The target was a lysozyme from Gammaproteobacteria.

Target sequence: MLRIDVRDAEACISANVNVPLTQNQFDALVSFIFNLGCGHFSTSTLLRKLNARDYSGAAEEFPRWVKAGGIIMPGLVRRRQYEYELL

Starting binder sequence: SLRRQRRMKELLELLIKYQNDPERASEIAQEIFDLAFEAEDEDLEVMLRETEEALKKTTNKTARGYIKSFLFILDVRIQEMRERQAAAAQ

Here is the predicted structure of the unmutated complex.
């Protein structure tokens, strides 16, 4: 998994999200992108729903990512040496 | 209900307690997701405040990632509640 610094996650949001975000929503997306990478975020169902102003549908995507291998859980990221080679 | 509000606070405390146990933290987080989606309108603002306070109590990246996800959900639900209330007041 690619590691992205926080500035890269913020740039990813600026480039891909076309709808207003609260600070809490922004912060959640930064964390999501930090763990996933911009490539996965940019093609995600979460982003597509968010840009359609379906905030509720976008919110429902977070539990699916947790179930699908702990994308919100940086523990998988912290021990994999390969991940930091891209920073 | 007060019961649901107490349960949210309890689960957030457990998440932080087990933040270095990925399997246990994931299970607790799933319960919090369920509670956040099932919460009644009158519980939402209290749960949001409890969740914001929990974020202040940890520096663990995994726990903070979960907690930020809960904040996203609760913000969305509160916005939807306010929109329904505004529409009903017309």
């Amino acid at each position: 998994m690619l590691r992205i610094d926080v500035r890269d996650a913020e740039a990813c949001i600026s480039a891909n999200v076309n709808v207003p975000l609260t600070q809490n929503q922004f912060d959640a997306l930064v964390s999501f992108i930090f763990n996933l990478g911009c490539g996965h975020f940019s093609t995600s169902t979460l982003l597509r729903k968010l840009n359609a102003r379906d905030y509720s549908g976008a919110a429902e995507e977070f539990p699916r990512w947790v179930k699908a291998g702990g994308i919100i859980m940086p523990g998988l990221v912290r021990r994999r040496q390969y991940e930091y080679e891209l920073l | 209900s007060l019961r649901r509000q107490r349960r949210m606070k309890e689960l957030l405390e457990l998440l932080i307690k087990y933040q270095n146990d990925p399997e246990r933290a994931s299970e607790i987080a799933q319960e919090i997701f369920d509670l956040a989606f099932e919460a009644e309108d009158e519980d939402l603002e209290v749960m949001l405040r409890e969740t914001e306070e929990a974020l202040k109590k940890t520096t663990n990246k995994t726990a903070r990632g979960y907690i930020k996800s809960f904040l996203f959900i609760l913000d969305v639900r509160i916005q939807e509640m306010r929109e329904r209330q505004a529409a009903a007041a017309q």

All structures and outcomes here came from computational prediction, and none was measured in an experiment.

The first trial combined Phe33→Leu and Ala36→Ile in the binder's helix 2, and the predicted verdict on binding was unfavorable. Phe33 had rested against the target's Phe62, Pro63 and Val66, and the smaller leucine no longer reached Phe62. Binder Phe37 also lost target Ala59, while position 36 made no lasting contact before or after. The starting design remained the parent.

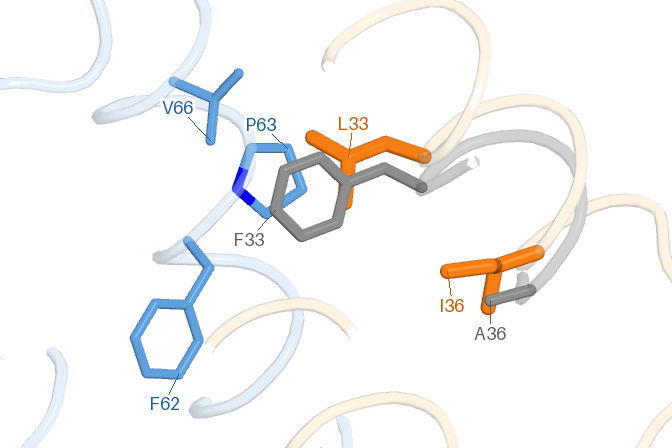
Phe33→Leu and Ala36→Ile beside target Phe62, Pro63 and Val66, with old side chains gray, new ones orange and target residues blue. These views use one predicted model apiece and draw its polar contacts as dashes; some don't hold up in repeat predictions, and the text doesn't count them.

The variant with Lys61→Leu and Asp75→Leu, both in helix 4, was predicted to lose much of the parent's affinity. No reliable binding pose emerged. Lys61 had made no stable contact, whereas Asp75 had hydrogen-bonded to the target's Thr22 and Asn24. A leucine side chain cannot form those bonds, making that mutation the likelier cause.

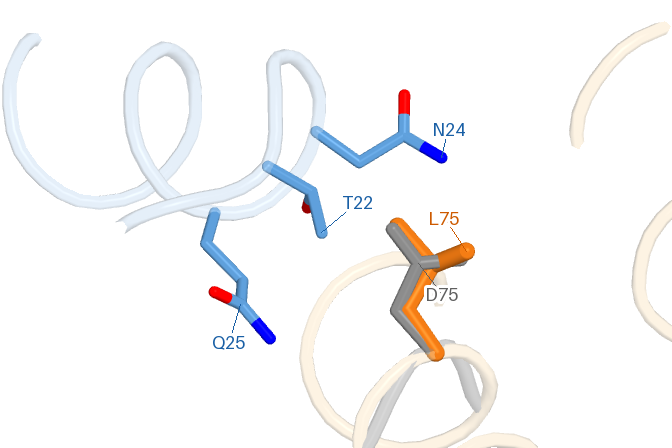
Asp75→Leu laid onto the parent's pose, near target Thr22, Asn24 and Gln25.

For Tyr66→Ile with Ser69→Asp, predicted binding strength shrank sharply, and the binder could not be placed with confidence. In helix 4 of the parent, Tyr66 had touched target Val66 and Ser69 had touched target Phe62. Burying a carboxylate against this nonpolar surface was plausibly costly, though losing the tyrosine ring may also have mattered.

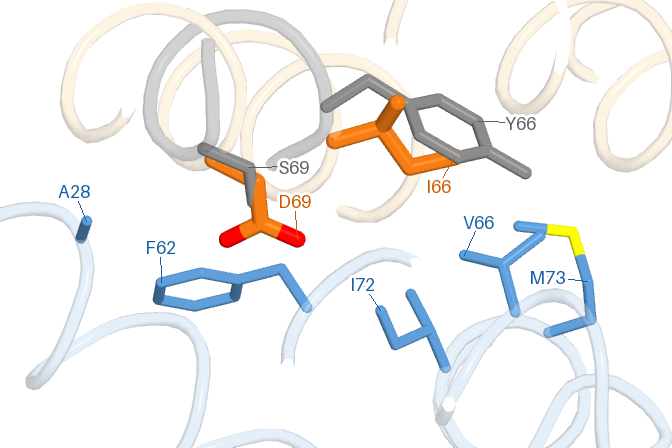
Ser69→Asp and Tyr66→Ile near target Ala28, Phe62, Val66, Ile72 and Met73.

Lys68→Leu in helix 4 sent predicted binding up relative to the parent. Both side chains lay against the target's Asp27 and Ala28. Despite the nearby aspartate, the site seemed to favor compact nonpolar packing over a flexible positive charge, although the unchanged contacts could not establish why. This variant became the parent.

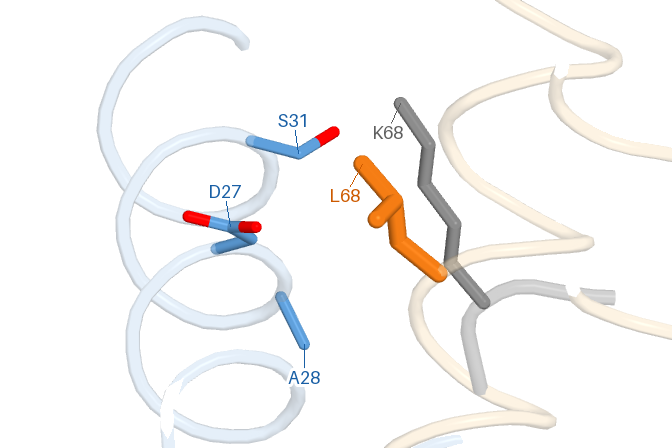
Lys68→Leu beside target Asp27, Ala28 and Ser31.

The next trial paired Glu52→Gln in helix 3 with Ser69→Phe, and the computed effect on binding was favorable. The pose shifted, and position 52 went from hydrogen-bonding with target Asn24 to merely grazing it. Where serine had reached only Phe62, the new ring nestled among the target's Ala28, Phe32, Phe62, Val66 and Ile72. Filling that hydrophobic hollow was the probable benefit, although neither mutation was tried alone. Both were carried forward.

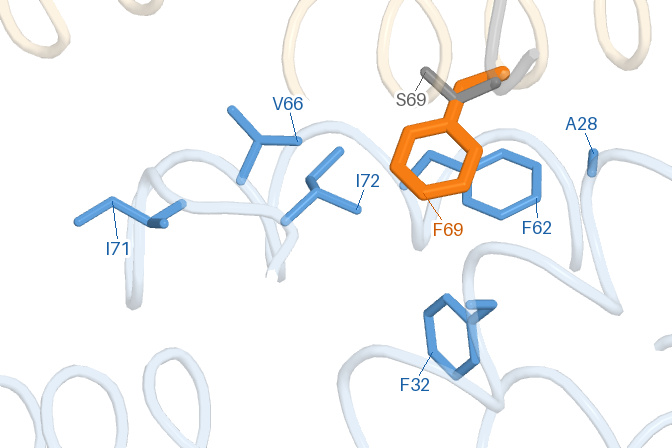
Ser69→Phe among target Ala28, Phe32, Phe62, Val66, Ile71 and Ile72.

Computationally, the binder carrying Phe72→Ser and Asp75→Phe bound far less favorably than the parent, and it had no dependable pose. Phe72, in helix 4, had been seated among the target's Gln25, Ala28, Leu29, Ala59 and Phe62. Serine would leave that pocket largely empty, while phenylalanine at 75 would forfeit the hydrogen bonds to target Thr22 and Asn24.

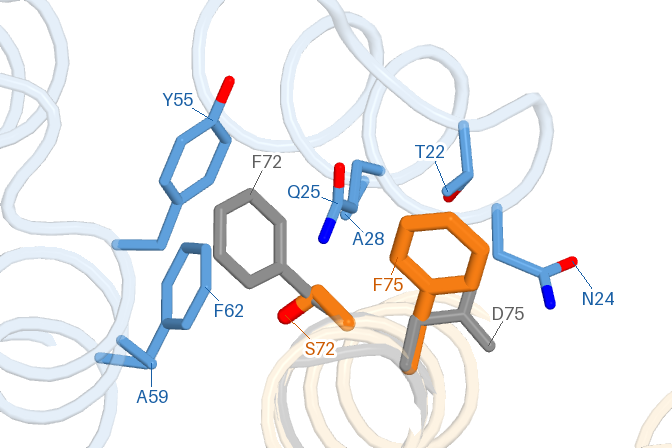
Phe72→Ser and Asp75→Phe laid onto the parent's pose, near target Thr22, Asn24, Gln25, Ala28, Tyr55, Ala59 and Phe62.

On Asp75→Ser with Glu80→Met, the predicted verdict was strongly unfavorable. Position 80, in helix 4, only brushed target Ser56 with either side chain. Ser75 lost the hydrogen bonds to target Thr22 and Asn24 and scarcely reached Asn24 at all. Polarity alone thus seemed insufficient, with aspartate's reach and carboxylate probably mattering.

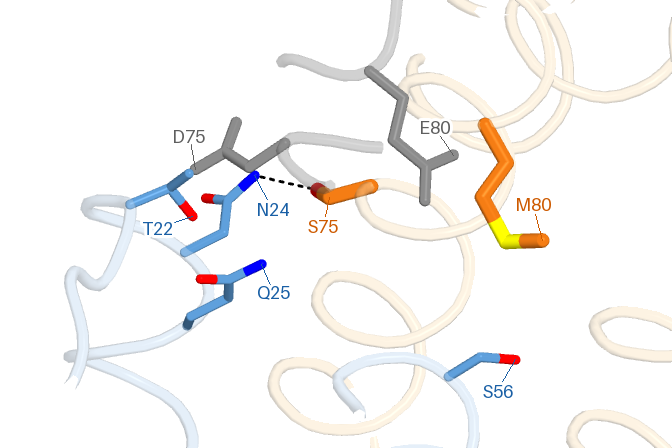
Asp75→Ser and Glu80→Met near target Thr22, Asn24, Gln25 and Ser56.

The Phe33→Lys variant was expected to lose a great deal of affinity, and no credible pose was found. The target's Phe62, Pro63 and Val66 had given the ring a nonpolar bed, which presumably offered nothing to compensate a buried positive charge.

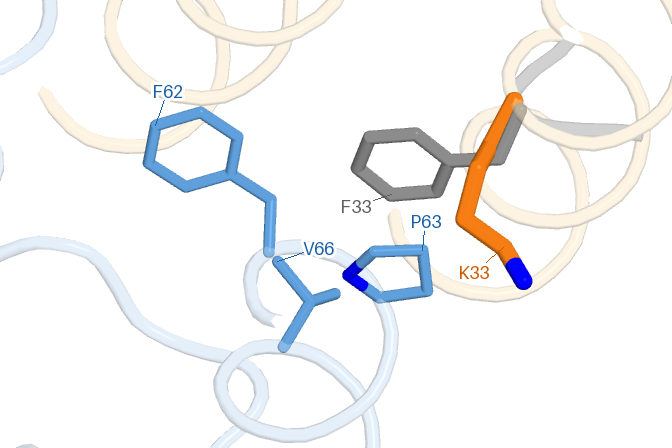
Phe33→Lys laid onto the parent's pose, near target Phe62, Pro63 and Val66.

With Phe33→Ile and Leu68→Met, modelled binding strength fell steeply. Met68 kept leucine's contacts with target Asp27 and Ala28, but Ile33 fell short of target Phe62. The pose moved, binder Phe69 lost target Ala28, and binder Ser26 gained a hydrogen bond to the backbone of target Val66. That bond evidently did not offset the losses, though the two mutations' shares were unresolved.

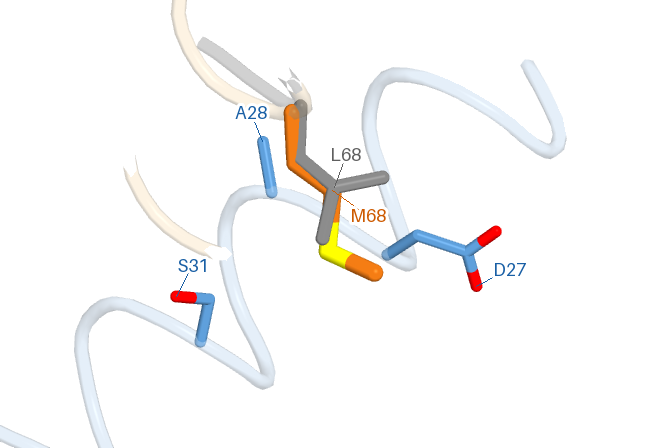
Leu68→Met beside target Asp27, Ala28 and Ser31.

Phe33→Leu on its own took predicted binding far below the parent's. Leucine again held the target's Pro63 and Val66 and missed Phe62, and a new contact between binder Thr62 and target Ile72 did not make up for it. Hydrophobicity was apparently not enough without the aromatic ring's size and shape.

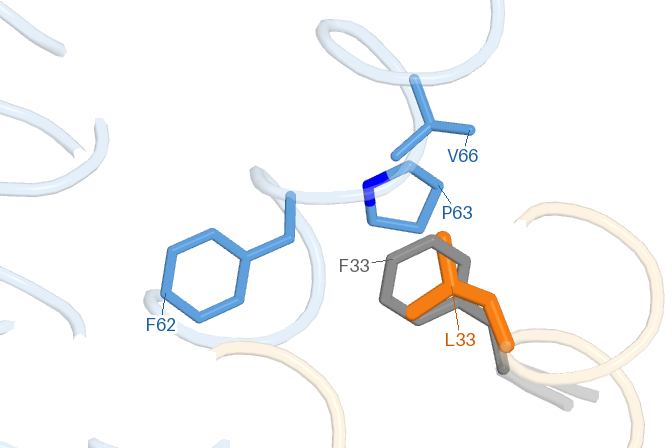
Phe33→Leu beside target Phe62, Pro63 and Val66.

Tyr66→Lys and Phe69→His were tried together, with an unfavorable computed effect. Tyr66 had covered the target's Val66 and Ile72, whereas lysine only skimmed Val66. His69 retained target Phe62 but gave up Ala28, Phe32, Val66 and Ile72. Both mutations brought polar groups to a greasy surface, and either could have contributed.

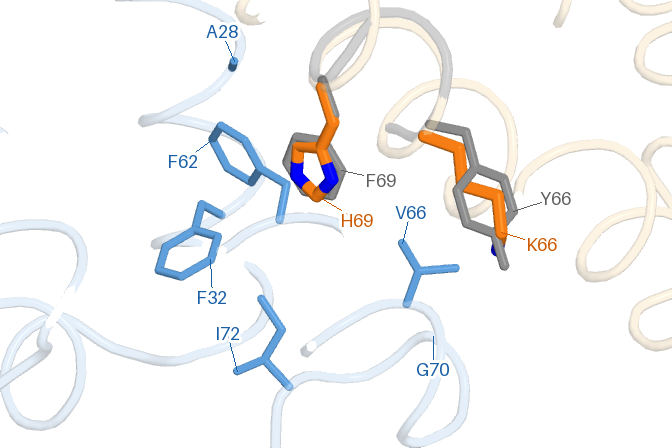
Phe69→His and Tyr66→Lys near target Ala28, Phe32, Phe62, Val66, Gly70 and Ile72.

In the prediction, the binder carrying Phe37→Thr bound much more weakly than the parent. This helix 2 ring had lain across the target's Ala59, Glu60 and Pro63, and threonine, probably too short, made no persistent contact. Binder Phe72 also lost target Leu29, suggesting that Phe37 helped seat its neighbors.

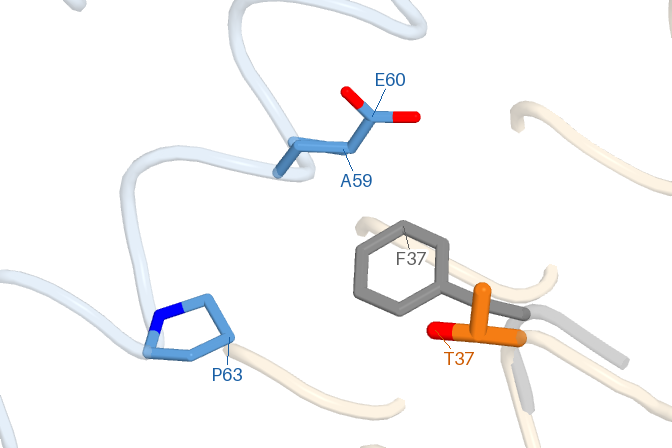
Phe37→Thr beside target Ala59, Glu60 and Pro63.

For Phe72→Gln, the predicted verdict was heavily unfavorable, with no trustworthy pose. This trial isolated the ring that had sat among the target's Gln25, Ala28, Leu29, Ala59 and Phe62. A flexible, polar amide was presumably a poor filling for that mostly hydrophobic pocket.

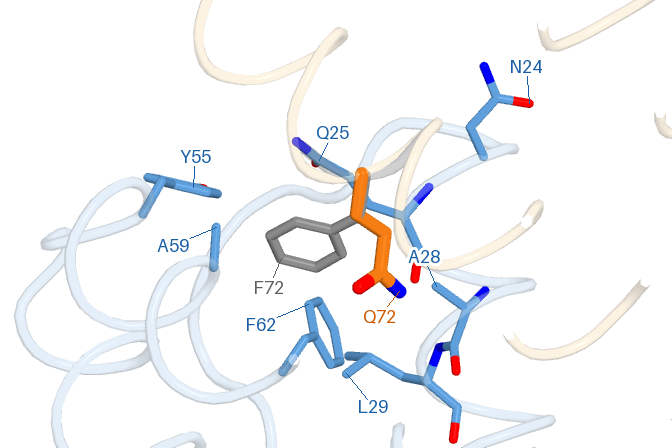
Phe72→Gln laid onto the parent's pose, near target Asn24, Gln25, Ala28, Leu29, Tyr55, Ala59 and Phe62.

The variant with Gln30→Leu in helix 2 and Arg82→Lys in helix 4 was predicted to gain affinity. Gln30 had only grazed the target's Pro63 and Val66, while leucine packed against both and against Lys67. As the pose adjusted, binder Thr62 hydrogen-bonded to the backbone of target Ile72, and binder Phe69 reached target Trp65. Position 82 had no steady contact either way, so the extended nonpolar packing was the likelier explanation. The parent took on both mutations.

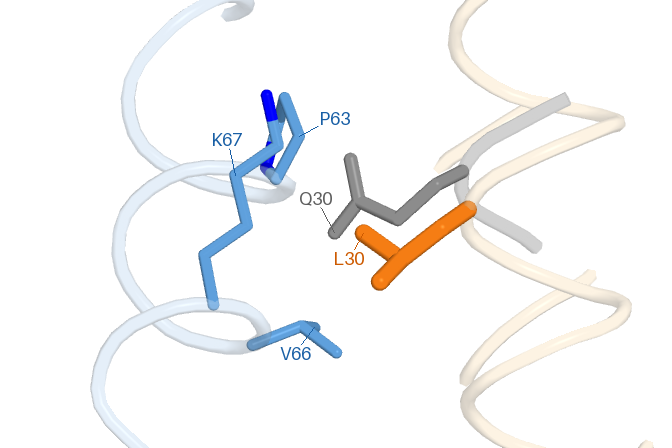
Gln30→Leu beside target Pro63, Val66 and Lys67.

For Thr62→Met in helix 4, predicted binding strength held about level. Methionine exchanged the hydrogen bond to the backbone of target Ile72 for packing against the same residue, apparently an even trade. The parent kept threonine.

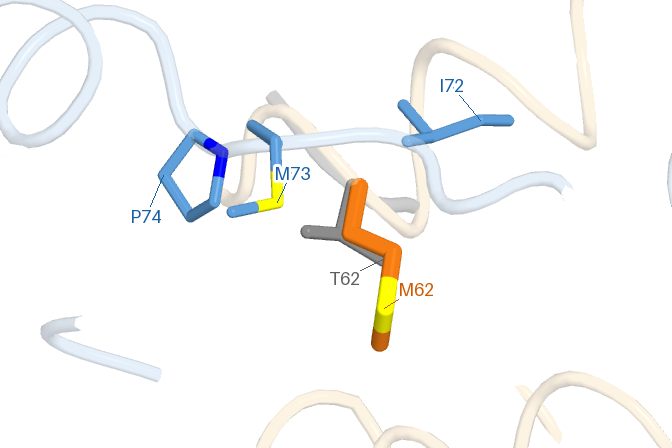
Thr62→Met near target Ile72, Met73 and Pro74.

Leu30→Ile with Asp75→Ile drove predicted binding far down and left the pose uncertain. Isoleucine's different branching may have disturbed the fit of position 30 against target Pro63, Val66 and Lys67. The more obvious suspect was again the removal of Asp75's hydrogen bonds to target Thr22 and Asn24.

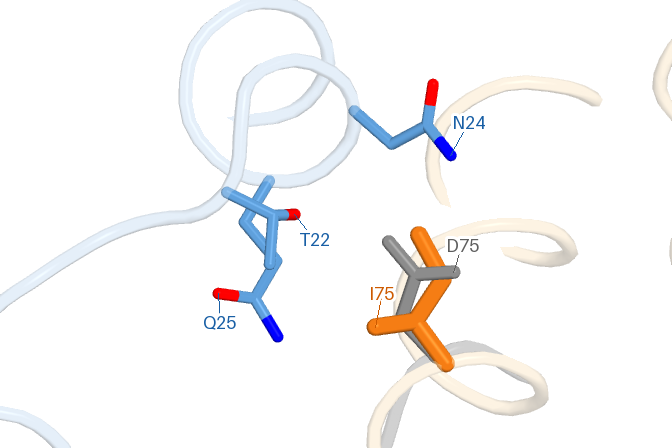
Asp75→Ile laid onto the parent's pose, near target Thr22, Asn24 and Gln25.

Phe72→Asn and Asp75→Thr together had a strongly unfavorable computed effect, and no convincing pose resulted. Asparagine was small and polar for the pocket around target Ala28, Leu29 and Phe62, and threonine, like serine, probably could not reproduce aspartate's bonds to target Thr22 and Asn24.

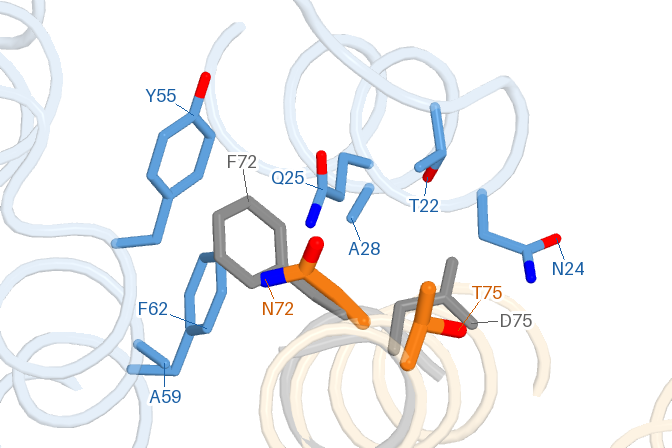
Phe72→Asn and Asp75→Thr laid onto the parent's pose, near target Thr22, Asn24, Gln25, Ala28, Tyr55, Ala59 and Phe62.

The best design overall carried Gln30→Leu, Glu52→Gln, Lys68→Leu, Ser69→Phe and Arg82→Lys. It was predicted to bind far better than the starting design, with a confidently modelled interface.

Final binder sequence: SLRRQRRMKELLELLIKYQNDPERASEIALEIFDLAFEAEDEDLEVMLRETQEALKKTTNKTARGYILFFLFILDVRIQEMKERQAAAAQ

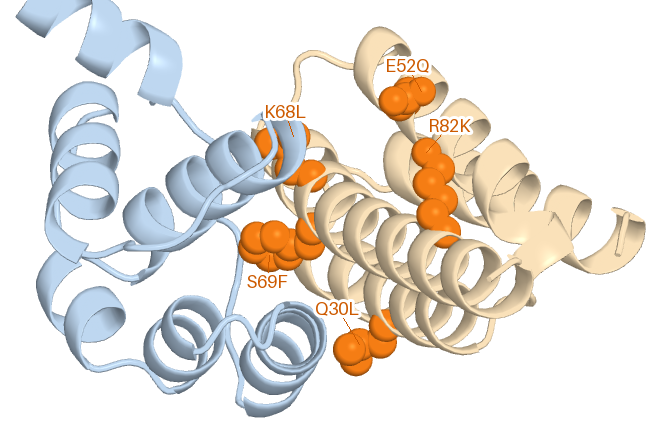
The whole final complex, with the target pale blue, the binder pale orange and side chains that differ from the start as orange spheres.

The predictions favored a binder whose helices 2 and 4 covered the nonpolar surface around target Phe62 with large rings. Phenylalanine suited binder position 33 over target Phe62, Pro63 and Val66, position 37 over Ala59 and Pro63, position 69 in the hollow by Phe32 and Trp65, and position 72 in the pocket by Ala28 and Leu29. Binder Leu30, Tyr66 and Leu68 extended that packing, while position 62 tolerated threonine or methionine.

The main polar anchor appeared to be binder Asp75, bonded to target Thr22 and Asn24. Every variant replacing it fared far worse in prediction, though each also carried another mutation. The predictions argued against giving up that aspartate, shrinking the rings even to leucine or isoleucine, and placing polar or charged side chains at the four phenylalanine positions.